# Fitting a minibinder to the exposed strand edge of LSm6

An exposed β-strand edge poses a mixed chemical problem. Its backbone needs hydrogen-bond partners, while the side chains around it, here aromatic, aliphatic and charged, each need suitable neighbours. The target offering this edge was fungal U6 snRNA-associated Sm-like protein LSm6, and the binder was a 93-residue miniprotein. All structures and binding changes came from a prediction model, with nothing measured at the bench.

Target sequence: MSSIKKESSSGSENTGPSVFLSEIIGSSVTVRLHNGVEYLGNLQSIDGYMNIVLDETKEFVGGDQARNYGDVFIRGNNVLYISEA

Starting binder sequence: QISLKEISNLADNILEKVKNKEELKEKLKKAVFMHGGINVMKSISEKTRQDLINFISGIDLSEDDKKLFDRVSKDEKLFNILLMALGYELLKQ

In the starting complex, the binder's second strand paired with the target backbone at D71 and F73. Its first strand lay by target Y69, and helices 1 and 5 covered the adjoining surface. Each variant was made from and compared with the reference, meaning the best design up to that point.

## The binder strands and their flanking helices

F33Y made the binder more likely to bind, by the model, and became the reference. This first-strand residue rested against target Y69 with either ring. The added hydroxyl made no identified hydrogen bond, though it may have suited a partly exposed position. Elsewhere, binder I38 reached target Y69, and binder K77 traded salt bridges with target D55 and D71 for a hydrogen bond to Q44. Which change mattered was unclear.

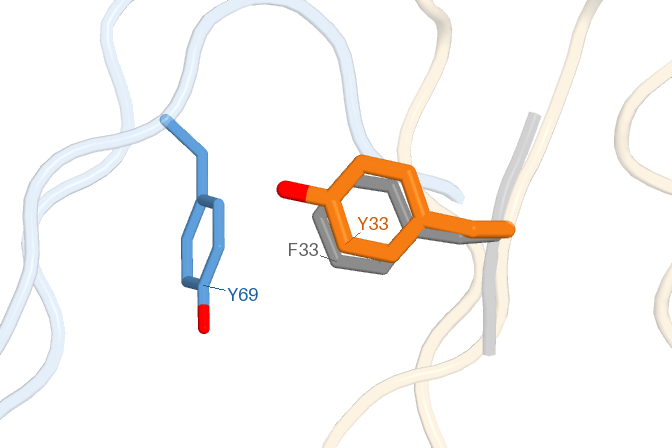
F33Y beside target Y69, with the old side chain in gray, the new one in orange and the target in blue. Throughout, dashed lines are the polar contacts of just the one model drawn; a bond that most other predictions lack is treated as absent in the text.

With K77T, predicted binding became far less likely. The lysine, on helix 5, had lain against target Q44 and hydrogen-bonded to it, whereas the threonine variant could not be placed reliably. Losing a long, positive side chain near the acidic target residues D55 and D71 was a plausible cause.

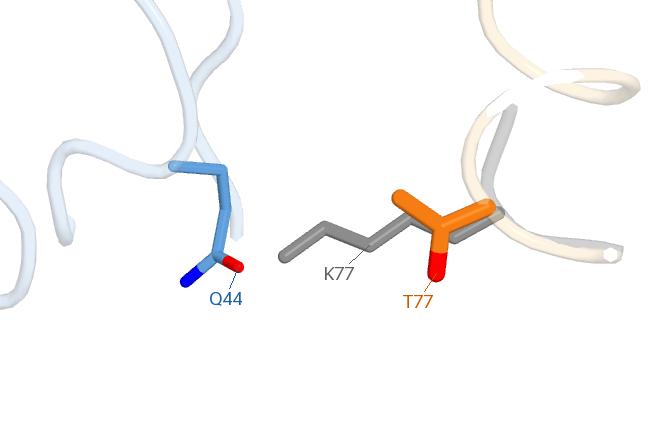
K77T shown with target Q44.

I38F also left the design far less likely to bind in the model. On the second strand, isoleucine had nestled among target Y39, Y69, V72 and I74. No dependable complex emerged with phenylalanine, suggesting that this hydrophobic pocket required a shape that a broad, rigid ring could not supply.

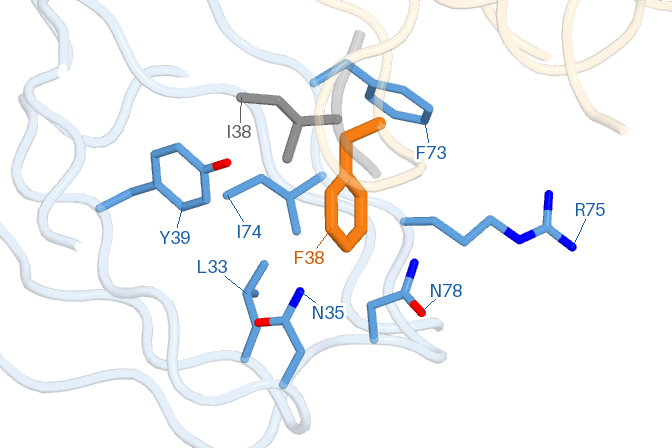
I38F among target L33, Y39, F73, I74 and their neighbours.

The model rated I38V less likely to bind, a milder setback than the ring. Valine kept the β-branch but was one carbon shorter, and the binder's placement again became uncertain. It probably underfilled the pocket that isoleucine had occupied.

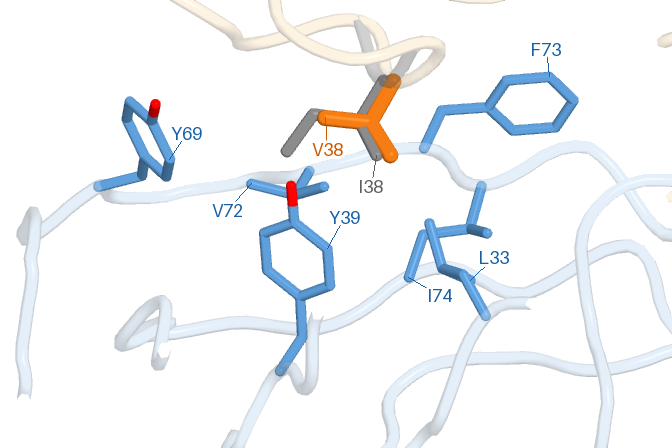
I38V with target Y39, Y69, V72 and I74 among the surrounding residues.

Y33V sharply lowered the predicted likelihood of binding. Both phenylalanine and tyrosine had offered a flat face to target Y69, but valine gave no trustworthy arrangement. Since valine generally suits strands, the missing ring seemed the likelier explanation, whether it served the interface or the binder's own fold.

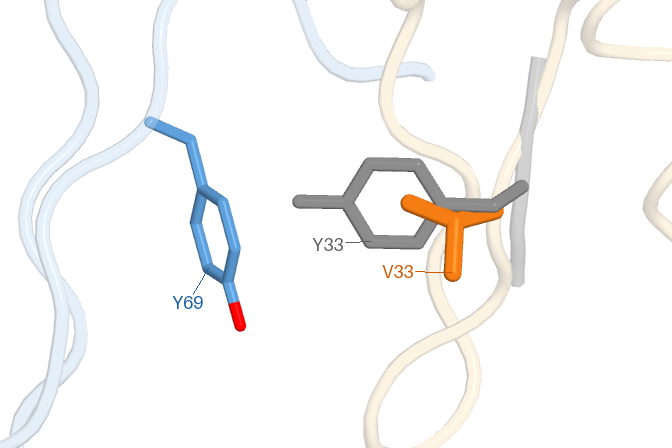
Y33V next to target Y69.

The L4N variant came out far less likely to bind, according to the model. From helix 1, leucine had covered target I46, D47, N51 and V53 in the reference. Asparagine yielded no convincing complex. Although similar in size, its amide is costly to remove from water, which probably made it a poor cover for this partly hydrophobic patch.

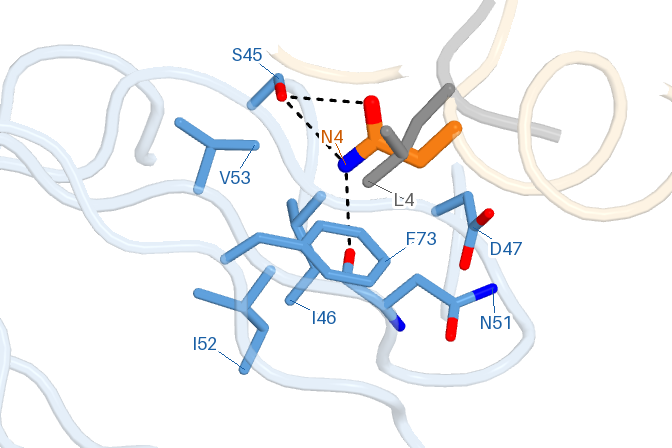
L4N at the target patch that includes I46, D47, N51 and V53.

V40I left the modelled chance of binding about the same, so valine stayed. Either side chain on the second strand contacted target Y69 and V72, and the extra carbon found no new partner. Binder L4 picked up target S45, while binder K77 lost its hydrogen bond to target Q44, hinting that this particular bond was dispensable.

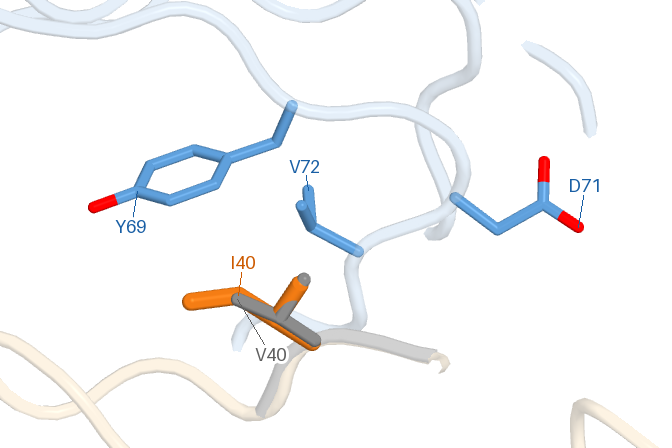
V40I alongside target Y69, D71 and V72.

K77L was judged far less likely to bind by the model. Where lysine had engaged target Q44, leucine left the complex unresolved. Leucine is comfortable in helices, so threonine's weak helix preference could not explain both results. Their shared loss of the charged, far-reaching amine was the simpler inference.

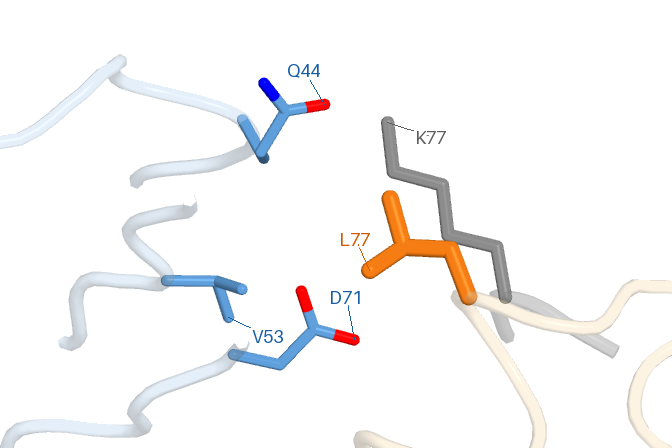
K77L near target Q44, V53 and D71.

## The strand pairing and the surface around target F73

M41N made binding much less likely in the prediction. This second-strand methionine had formed a backbone hydrogen bond with target D71 and also leaned on that residue. The asparagine variant had no reliable placement. It retained the necessary backbone atoms, so reduced side-chain packing or a weaker strand preference may have been responsible.

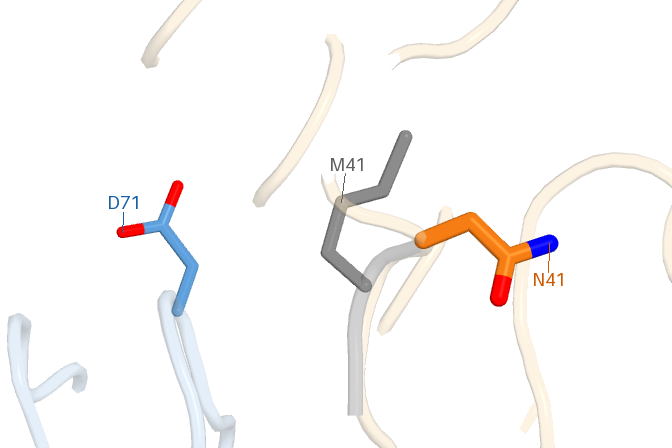
M41N by target D71, with the variant laid onto the earlier design's pose.

For E89V, the model found binding less likely. The glutamate on helix 5 had formed a salt bridge with target R75, and the binder's position was uncertain without it. Valine could not balance the arginine's charge and generally fits helices less well, and either drawback could have contributed.

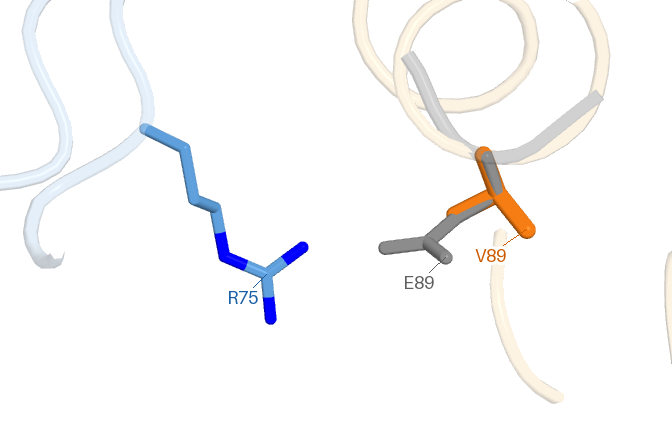
E89V opposite target R75.

N39V made the design far more likely to bind, by the model, and F33Y+N39V became the reference. The backbone hydrogen bond from this second-strand position to target F73 persisted. Binder L4 gained contact with target S45, while hydrogen bonds from binder H35, G37 and K77 to target Y69, N78 and Q44, respectively, disappeared. These contacts did not explain so large a gain. A modestly sized nonpolar residue may have supported the paired strand better than asparagine.

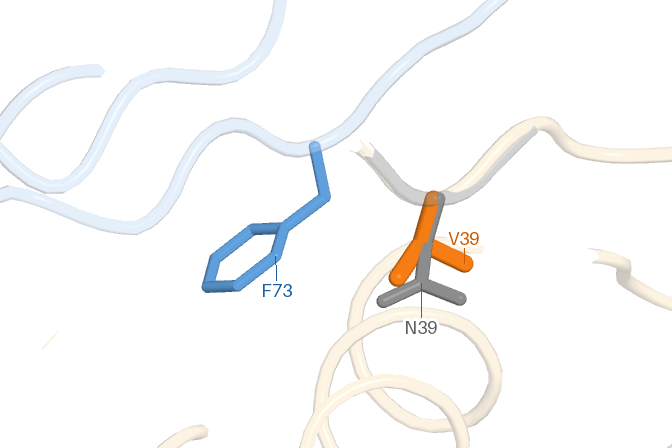
N39V beside target F73.

Predicted binding was far less likely after M84Q. From helix 5, methionine had stretched across target D71, V72 and F73, the same segment that paired with the binder strand. Glutamine produced no credible complex despite its similar length, probably because it brought a polar amide into a sheltered spot suited to a thioether.

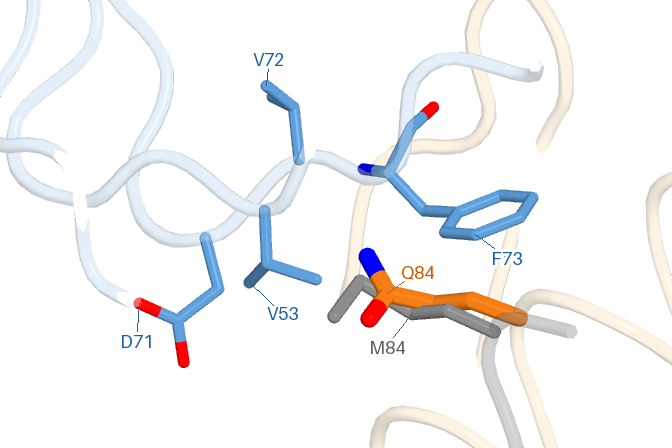
M84Q facing target V53, D71, V72 and F73.

M84L was likewise far less likely to bind, as modelled. Leucine kept contact with target F73 but lost D71 and V72, and a new contact between binder V39 and target F73 did not compensate. Together with the glutamine result, this suggested that the position needed both nonpolar character and methionine's flexible, unbranched reach.

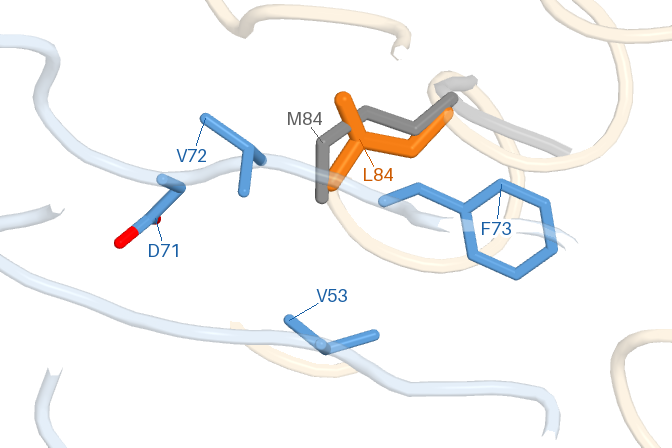
M84L shown against target V53, D71, V72 and F73.

V39M was about as likely to bind as the reference in the model, and was not carried forward. Methionine preserved the backbone bond to target F73 and added packing against that residue. Binder K77 regained its salt bridges to target D55 and D71, while binder K5 lost touch with target Y49. The tie implied that valine's advantage over asparagine did not depend on β-branching alone.

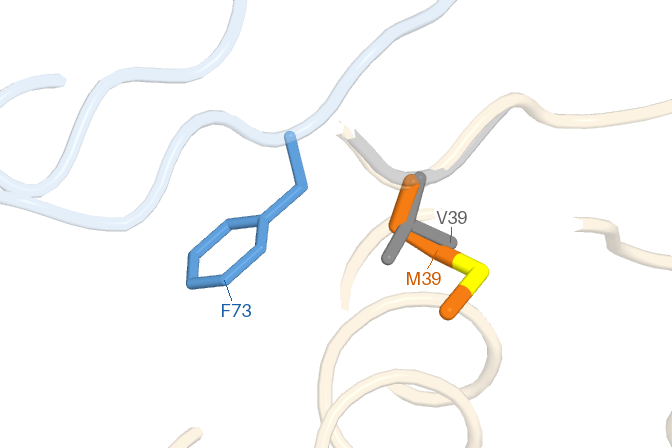
V39M next to target F73.

Y88W brought no appreciable change in the computed likelihood of binding, and tyrosine was retained. On helix 5, either ring lay against target F73 and R75, but tryptophan gave up tyrosine's hydrogen bond to target N77. Binder H35 and G37 recovered their bonds to target Y69 and N78, and binder V39 contacted target F73. Either these changes offset the loss or aromatic coverage mattered more than the hydroxyl.

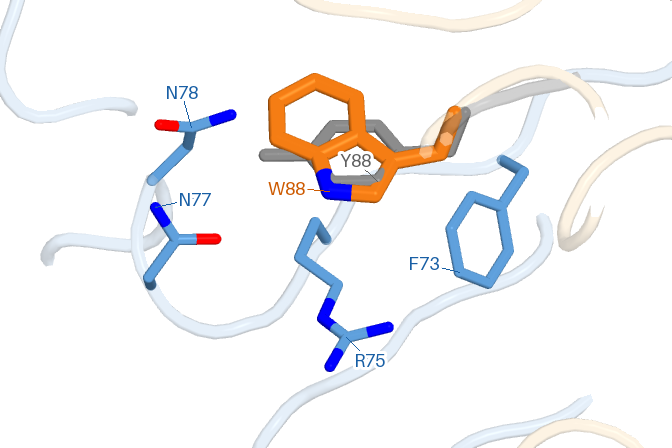
Y88W with target F73, R75, N77 and N78.

## The hydrophobic face spanning target I46, V53 and F73

By the model, L4M left the binder far less likely to bind. Methionine kept leucine's contacts with target S45, I46, D47, N51 and V53 and added I52, while binder V39 gained target F73. The contacts therefore did not account for the drop. Taken with L4N, it suggested a need for leucine's compact, branched hydrocarbon shape.

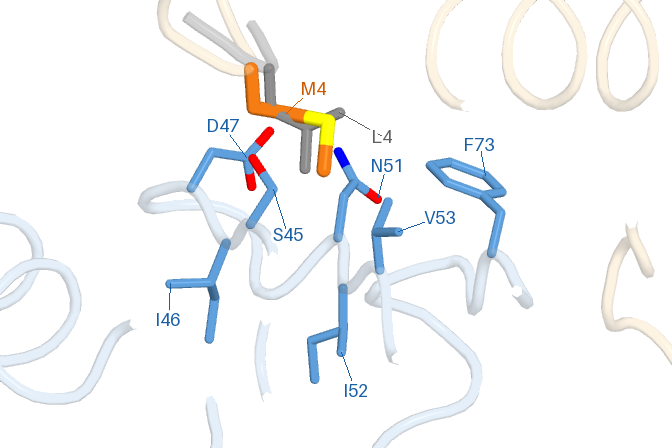
L4M amid target S45, I46, D47, N51, I52, V53 and F73.

V39F greatly reduced the predicted chance of binding. Valine had maintained the backbone pairing with target F73, but the phenylalanine variant could not be positioned with any certainty. Since methionine had been tolerated, the rigid bulk of the ring probably crowded the junction between the strands.

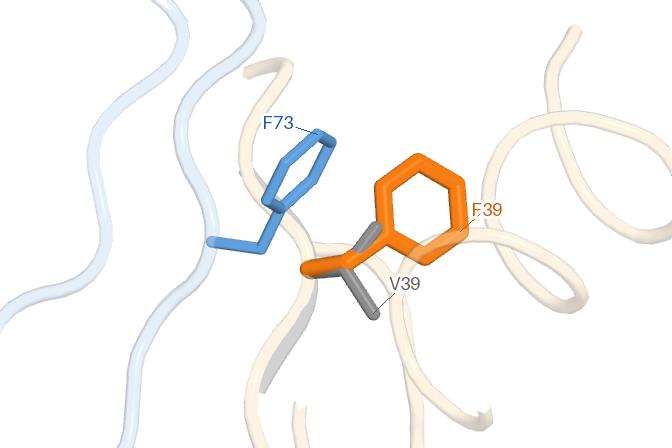
V39F alongside target F73.

With A85I, the model found binding more likely, and the substitution joined the reference. Alanine on helix 5 had only grazed target F73, whereas isoleucine packed against it, apparently filling spare room beside the ring. Binder V39 also contacted target F73, and binder G37 regained its backbone hydrogen bond to target N78. The gain came despite binder L4 and K5 losing contact with target V53 and Y49, respectively.

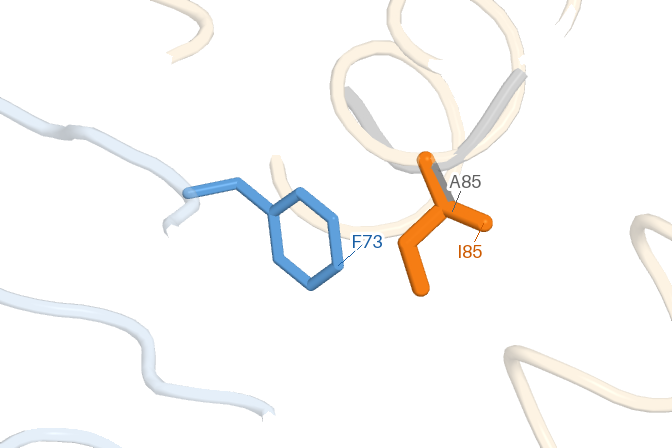
A85I facing target F73.

I81T left predicted binding about equally likely, so the reference kept isoleucine. This helix 5 side chain had rested on target V53, which threonine scarcely reached. Binder H35 meanwhile recovered its hydrogen bond to target Y69. The packing at binder position 81 seemed to contribute little in this background.

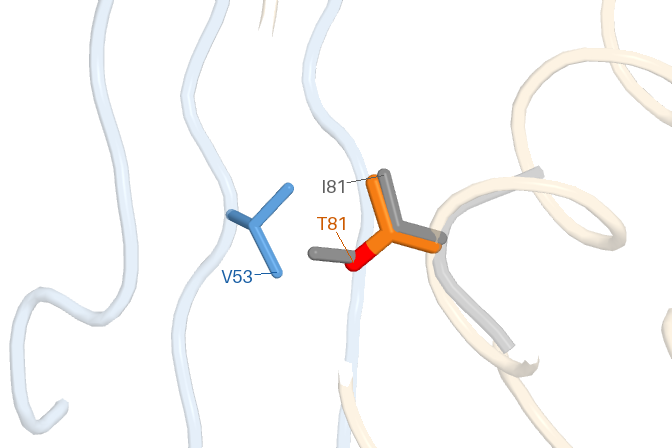
I81T near target V53.

## The interface as a whole

The best design was F33Y+N39V+A85I. By the model, it was far more likely to bind than the starting binder, and its interface was predicted with confidence.

Final binder sequence: QISLKEISNLADNILEKVKNKEELKEKLKKAVYMHGGIVVMKSISEKTRQDLINFISGIDLSEDDKKLFDRVSKDEKLFNILLMILGYELLKQ

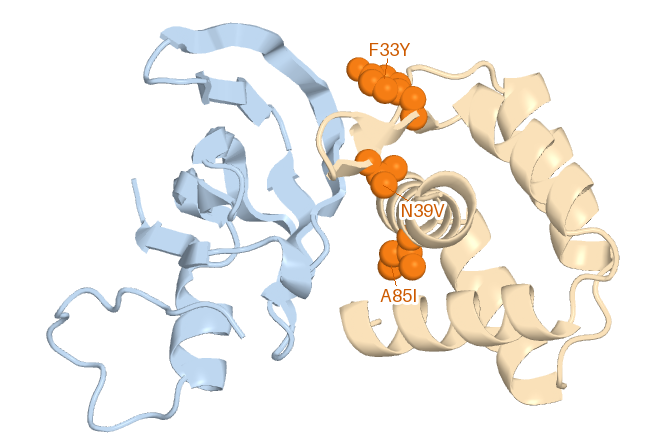
The whole final complex, with the target in pale blue, the binder in pale orange and the side chains from F33Y+N39V+A85I as orange spheres.

The predictions favored a binder strand paired with target D71 and F73 and surrounded by closely fitted nonpolar side chains. On that strand, they preferred isoleucine at 38, valine or methionine at 39, valine or isoleucine at 40, and methionine over asparagine at 41. On the binder's helices, they favored leucine at 4, methionine at 84, and isoleucine at 85 against target F73, with either tyrosine or tryptophan at 88. Binder position 81 tolerated a smaller, more polar residue.

Around that core, the predictions favored binder K77 near target D55 and D71, and binder E89 opposite target R75. Tyrosine was preferred at binder position 33, although its contact with target Y69 was not evident in the final complex. The changes to avoid, by the model, were removing those charges or that ring, placing amides at binder positions 4, 39, 41 or 84, and putting phenylalanine at 38 or 39. Even conservative hydrophobic swaps at 4, 38 and 84 lowered predicted binding, so side-chain shape appeared to matter along with hydrophobicity.